# Editing a minibinder against cytochrome P450

The target was a cytochrome P450 from Mesangiospermae.

Target sequence: MALILGGTDTTTATLTWALSLLLNNHEVLRKVQQELDLQVGRERLVEESDMKHLVYFHAVIKETMRLYPAAPLSVPHESIEDCTLAGYHVPVGTRLIVNLPKLHRDPHVWSDPNEFQPERFLRSHKDVDVRGQNFEYIPFGSGRRVCPGISFALQVMQLTLATLLHAFEISTPANEPVDMTEKAGQTNLKATPLEVHLTPRLNVQAYA

Starting binder: MDKLSGYIGIPSRDEDGNPLTLVFVYQDKKGHLKFVFYDSKEKKYVIYRYDAEDGQLYLTKKVKSLDELDLI

Modelled complex:
Amino acid sequence: MALILGGTDTTTATLTWALSLLLNNHEVLRKVQQELDLQVGRERLVEESDMKHLVYFHAVIKETMRLYPAAPLSVPHESIEDCTLAGYHVPVGTRLIVNLPKLHRDPHVWSDPNEFQPERFLRSHKDVDVRGQNFEYIPFGSGRRVCPGISFALQVMQLTLATLLHAFEISTPANEPVDMTEKAGQTNLKATPLEVHLTPRLNVQAYA
Amino acid sequence: MDKLSGYIGIPSRDEDGNPLTLVFVYQDKKGHLKFVFYDSKEKKYVIYRYDAEDGQLYLTKKVKSLDELDLI
Repeated sequence: MALILGGTDTTTATLTWALSLLLNNHEVLRKVQQELDLQVGRERLVEESDMKHLVYFHAVIKETMRLYPAAPLSVPHESIEDCTLAGYHVPVGTRLIVNLPKLHRDPHVWSDPNEFQPERFLRSHKDVDVRGQNFEYIPFGSGRRVCPGISFALQVMQLTLATLLHAFEISTPANEPVDMTEKAGQTNLKATPLEVHLTPRLNVQAYA
Repeated sequence: MDKLSGYIGIPSRDEDGNPLTLVFVYQDKKGHLKFVFYDSKEKKYVIYRYDAEDGQLYLTKKVKSLDELDLI
């Protein structure tokens, strides 16, 4: 059966970009599925309690949001004190809008900045967090203005992606590369819907 | 019936031809795998149960709000 992904909220957009990247990077897809098989096995579905053990899976999520942040112009940030940002003086009370695609692809920060390499978050960038504690990586904003709903939306998206990758072999209709074209807007959407075929890969009793 | 093969039928459109967009997937209290779609035309969520024996999705319900789902 063909599954169409391309909803308008940031959670659905991130899920679509993550699947799209994995379908174009089969070695990464193999590695994340191997981690799921090792940590969960094939006799049951992945559960929320498994998520803390999925180190490579979380690196895939971080790298997805680096390359394809769902909200590419972050919510306005207001400085709480005078500061210097990239060599510019920023007075207290200044509202900033950050161009996330440019920040997340800066070659002075990221080696091979346009390449999909989850391993960067296992090595040189392993301390980088989605909550914006490092200015070079702020997929949900930075400082005290981090979105209050991030934890729930992120958990739902993560568990959905992990479930799909664990429970199904995922392919494109003719094994064609996924079109990575972006659609302009407040949410960074894939311009074309992602169509996938799902084949079960677990023992039949796992699906109840 | 130990073997599953082939493509899984996931409706890209409902019975009326409306496009459905996947929002999330969950396992219910009975262990059933559920697919939650959004129908933007009717502005409601459409829930399908995955059946591993035939690889098909079966419509179980439609709801206006996710609060109507028992996710725990």

Nothing here was measured: the structures were predicted by computer, and each outcome was calculated from the modelled interface.

## 1. G6Y/I8V/Q27F

With G6Y/I8V/Q27F in the starting binder, predicted binding went down sharply. In the parent, loop residue Ile8 lay against target Met1 and Pro200 and formed a backbone hydrogen bond with Met1. Binder Gly6 grazed target Thr199, while Gln27, on the binder's first strand, met target Leu45.

The mutant could not be placed reliably. Two new aromatic rings may have been hard to accommodate, but no single edit could be blamed. The parent stayed.

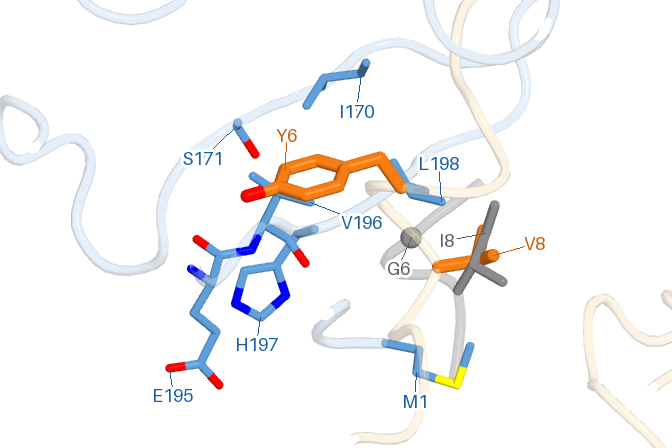
I8V and G6Y laid onto the parent's pose, with old side chains gray, new ones orange, and target residues including Met1, His197 and Leu198 blue. Only one of the repeated predictions is pictured each time, with dashes for its possible hydrogen bonds; a bond that most other predictions lack is treated as absent in the text.

## 2. L22A

As a result of L22A, much of the predicted affinity was lost. Leu22, on the binder's first strand, had contacted target Leu3 and Leu5 and shared a backbone hydrogen bond with target Ile4. Alanine kept that bond and the Leu3 contact but lost Leu5, suggesting that a methyl group buried too little hydrophobic surface here. The edit was dropped.

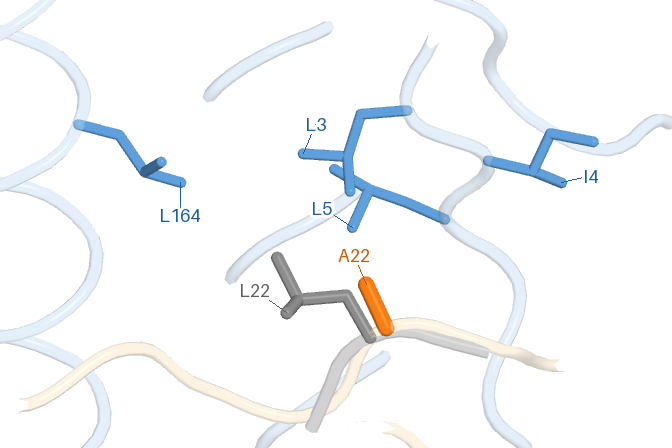
L22A beside target Leu3, Ile4, Leu5 and Leu164.

## 3. I10V

Once I10V was made, the binder was predicted to grip about as tightly as the parent. Binder loop residue Ile10 had rested against target Met1 and Leu198. The shorter valine kept Met1 and exchanged Leu198 for target Ala2, apparently an even trade of nonpolar contacts. Isoleucine was retained.

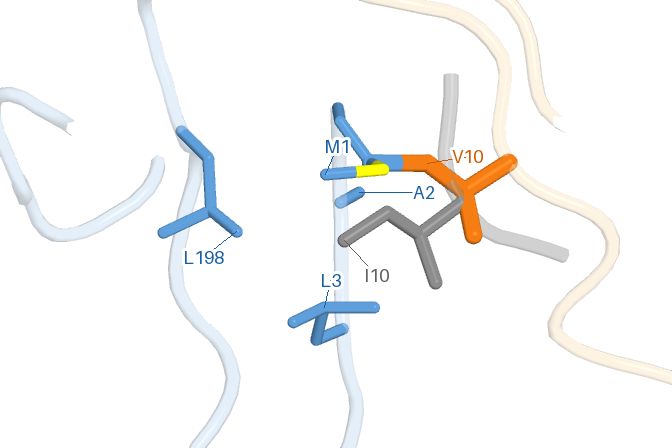
I10V with target Met1, Ala2, Leu3 and Leu198.

## 4. L22W

The edit modelled here was L22W, and it appeared to impair binding severely. Where the parent's leucine had engaged target Leu3, Ile4 and Leu5, the mutant yielded no trustworthy bound arrangement. Tryptophan is hydrophobic too, so its large, rigid ring may have been the obstacle. The parent was kept.

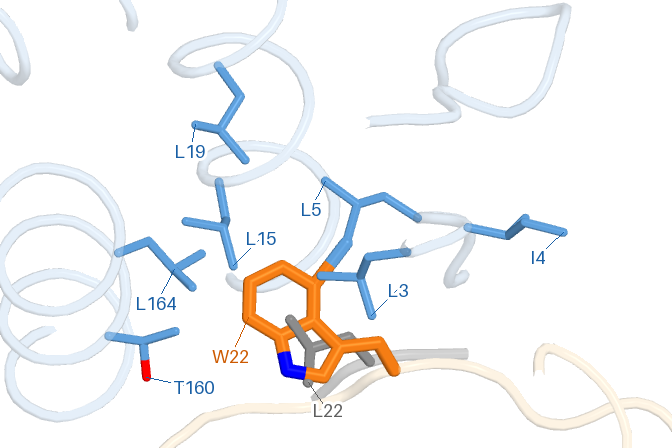
L22W among target residues including Leu3, Leu5, Leu15 and Leu19.

## 5. L22I

Predicted binding after L22I was, tentatively, unchanged. Isoleucine held on to target Leu5 while giving up the Leu3 contact and the hydrogen bond to Ile4. Alanine had done the reverse and fared far worse, so a medium-sized aliphatic side chain seemed to matter more than that bond. The binder kept Leu22.

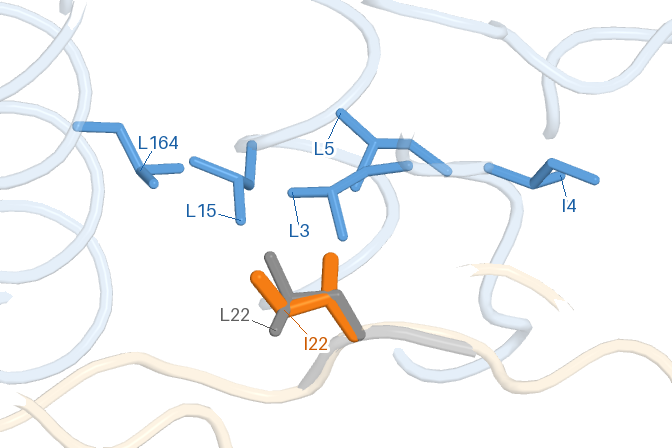
L22I near target Leu3, Ile4, Leu5 and Leu15.

## 6. Y7S

When Y7S was made in the binder, predicted binding went up. The loop tyrosine had only skimmed target Ser171, His197 and Thr199, and serine made similarly faint contact with target Met1, Leu198 and Thr199. These contacts did not explain the gain, although removing a bulky, little-used ring may have let the loop settle more comfortably. This mutant became the parent.

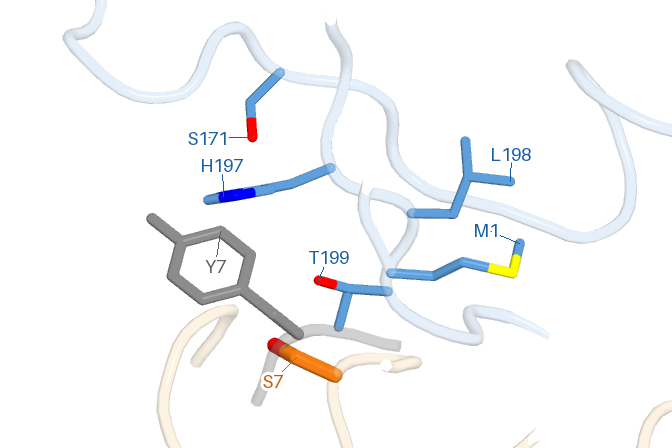
Y7S with target Met1, Ser171, His197, Leu198 and Thr199.

## 7. F35L

F35L resulted in a loss of predicted affinity. Phe35, on the binder's second strand, had covered a hydrophobic patch formed by target Leu164, Phe168 and Leu198, whereas leucine merely brushed Leu198.

The binder shifted, and its Ile10 gained packing and a backbone hydrogen bond with target Val196. That apparently did not make up for losing the ring's broad surface, and the edit was discarded.

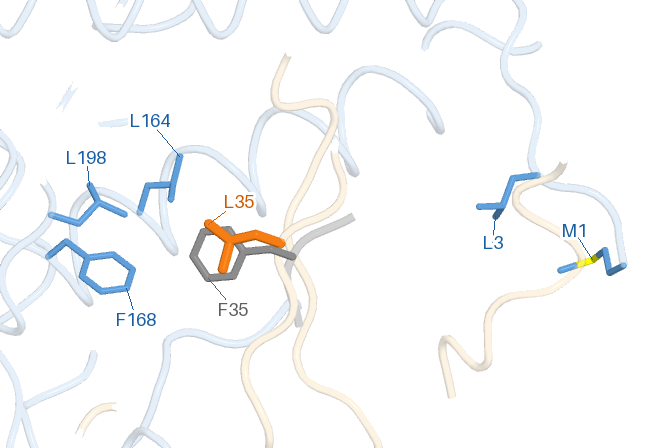
F35L facing target Leu164, Phe168 and Leu198.

## 8. Y50A

With Y50A in place, the binder was expected to hold the target far more loosely than the parent did. Tyr50, on the binder's third strand, had nestled against target Phe168 and Tyr207. With alanine there, no dependable complex emerged, suggesting that this aromatic cluster helped anchor the binder. Tyrosine stayed.

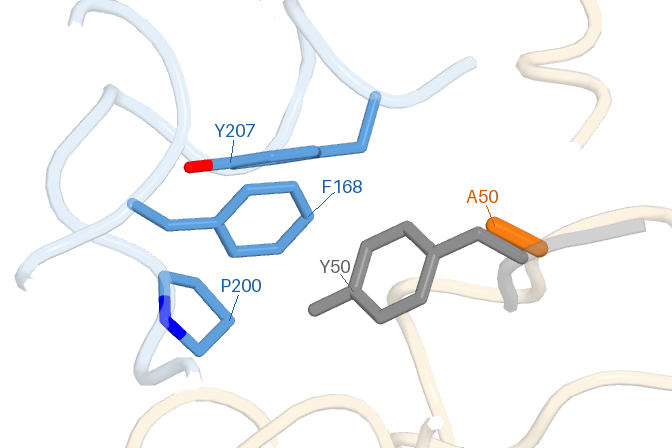
Y50A with target Phe168, Pro200 and Tyr207.

## 9. S7F

S7F was modelled next, and it appeared to weaken binding. Binder Ser7 had lightly touched target Met1, Leu198 and Thr199. Phenylalanine instead leaned on target Glu195 in a shifted pose, and a charged residue is an unpromising partner for a nonpolar ring. Both aromatics had now trailed serine, hinting that this loop position suited something smaller. Serine was kept.

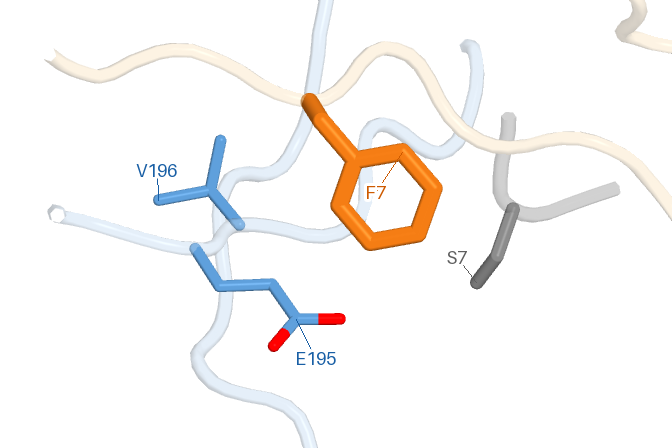
S7F near target Glu195 and Val196, with the parent laid onto the new pose.

## 10. I8V

After I8V, computed binding looked essentially unchanged. In the current parent, Ile8 only grazed target Leu198, so shortening it probably sacrificed little. Valine made no persistent contact, while binder Tyr50 picked up target Met1. The edit was not carried forward.

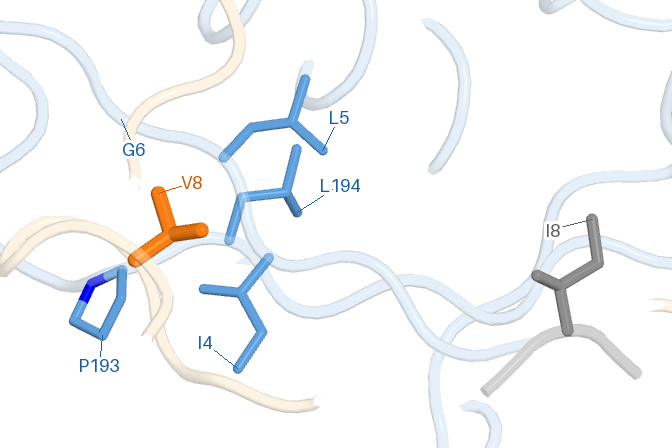
I8V with target Ile4, Leu5, Pro193 and Leu194, the parent overlaid on the new pose.

## 11. S5D/I10L/L20Q

With S5D/I10L/L20Q in the binder, predicted binding stayed put. At binder position 10, leucine settled against target Val196, replacing isoleucine's faint contacts with target Met1, Ala2 and Leu3. On the binder's first strand, Gln20 lost leucine's marginal contact with target Ile4, and loop position 5 had no stable partner before or after. The effects may have been small or may have cancelled out. The parent remained.

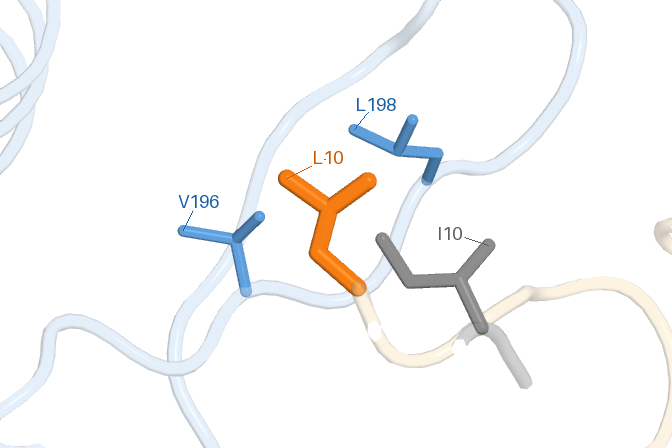
I10L beside target Val196 and Leu198, with the parent laid onto the new pose.

## 12. S7Y/G9R/V25A

As a result of S7Y/G9R/V25A, predicted affinity fell steeply. Val25, on the binder's first strand, had packed against target helix residues Thr160 and Thr163. Alanine preserved only its backbone hydrogen bond to Thr160.

In the binder's loop, Tyr7 undid the earlier favorable edit and just skimmed target Leu198 and Thr199, while Arg9, like glycine, hardly reached target Met1. The lost packing and restored tyrosine were both plausible costs, but the edits could not be separated. None was kept.

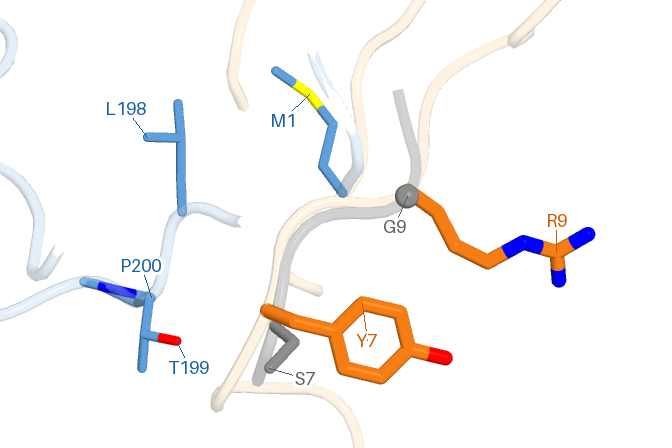
S7Y and G9R with target Met1, Leu198, Thr199 and Pro200.

## 13. S5D/G9P/P11S

Once S5D/G9P/P11S was made, the binder was predicted to grip far more tightly than the parent. Binder Pro11 had lacked a steady partner, but Ser11 hydrogen-bonded to the backbone of target Leu194 through both its own backbone and its side chain. Serine offers an amide hydrogen and a hydroxyl, both of which proline lacks.

The pose moved, bringing binder Ile10 against target Leu19, Leu194 and Val196. Binder position 9 traded a light touch on target Met1 for light touches on Leu194 and Glu195, and its proline may have stiffened the loop. Binder position 5 still made no lasting contact. No edit could be credited alone, and all three passed into the new parent.

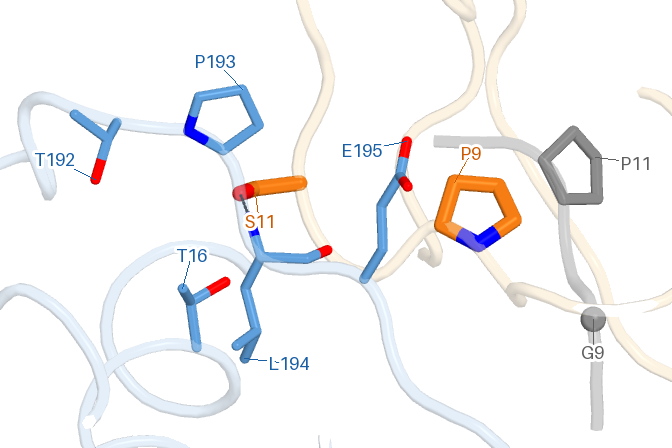
P11S and G9P near target Pro193, Leu194 and Glu195, with the previous parent laid onto the new pose.

## 14. Y50F

In the model, Y50F appeared to impair binding. Phenylalanine kept tyrosine's contacts with target Phe168 and Tyr207 and added Met1 and Pro200. However, the binder shifted, its Ile10 left target Val196, and its Ser11 lost the hydrogen bonds to target Leu194. Those losses probably outweighed the added packing, though the contacts did not reveal why removing a hydroxyl moved the binder. Tyrosine was retained.

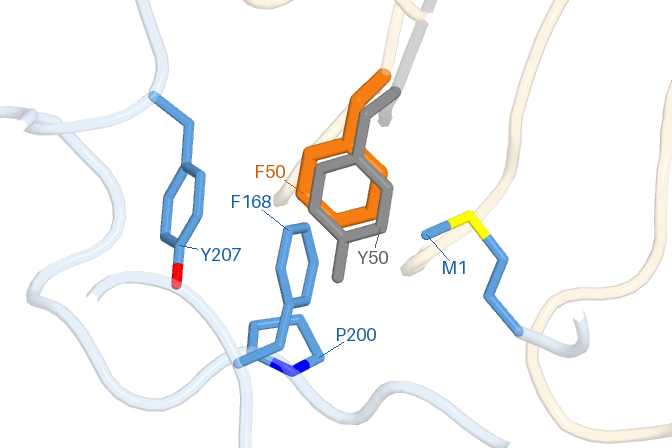
Y50F among target Met1, Phe168, Pro200 and Tyr207.

## 15. F24L/H32Y/K44L

Modelled binding after F24L/H32Y/K44L was, tentatively, about the same. Binder position 24 still met target Val156, position 32 still met target Ala208, and position 44 still had no regular partner.

Elsewhere, binder Ser7 gained a hydrogen bond to target His197, binder Arg13 a salt bridge with target Glu195, and binder Val23 a contact with target Thr12, while binder Val25 lost target Thr163. The extra contacts brought no clear benefit, so the parent stayed.

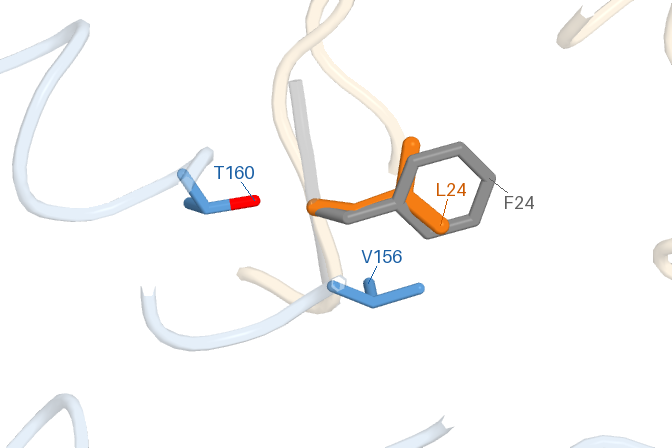
F24L beside target Val156 and Thr160.

## What the predictions favor

The best design was mutant 13, which carried S5D/Y7S/G9P/P11S relative to the start and was predicted to bind far better than it.

Final binder: MDKLDGSIPISSRDEDGNPLTLVFVYQDKKGHLKFVFYDSKEKKYVIYRYDAEDGQLYLTKKVKSLDELDLI

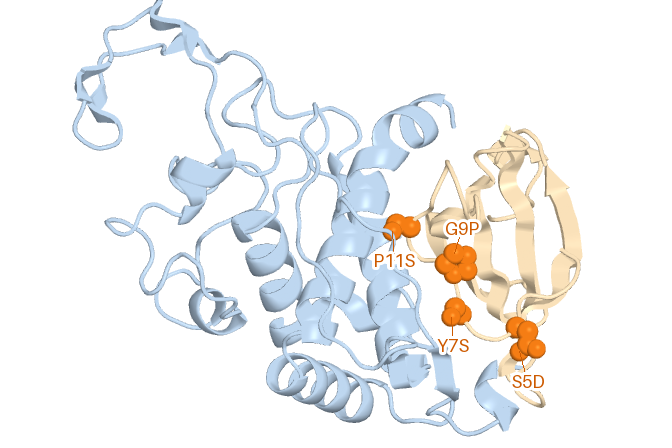
The whole final complex, with the target pale blue, the binder pale orange, and side chains that differ from the start as orange spheres.

The predictions favored hydrophobic anchors on the binder's strands: Phe35 against target Leu164, Phe168 and Leu198, and Tyr50 against target Phe168 and Tyr207. Binder position 22, which ended up against target Leu15, suited leucine or isoleucine. Binder Val25 supplied packing and a backbone hydrogen bond at target Thr160, though it was never edited alone.

In the binder's loop, they favored a small serine at position 7 and the combination of Pro9, an aliphatic residue at 10 and hydrogen-bonding Ser11, lying along target Leu194 to Val196. They argued against aromatics at binder position 7, very small or very bulky side chains at 22, trimming Phe35 or Tyr50, and extra packing that came at the expense of the loop's hydrogen bonds to target Leu194.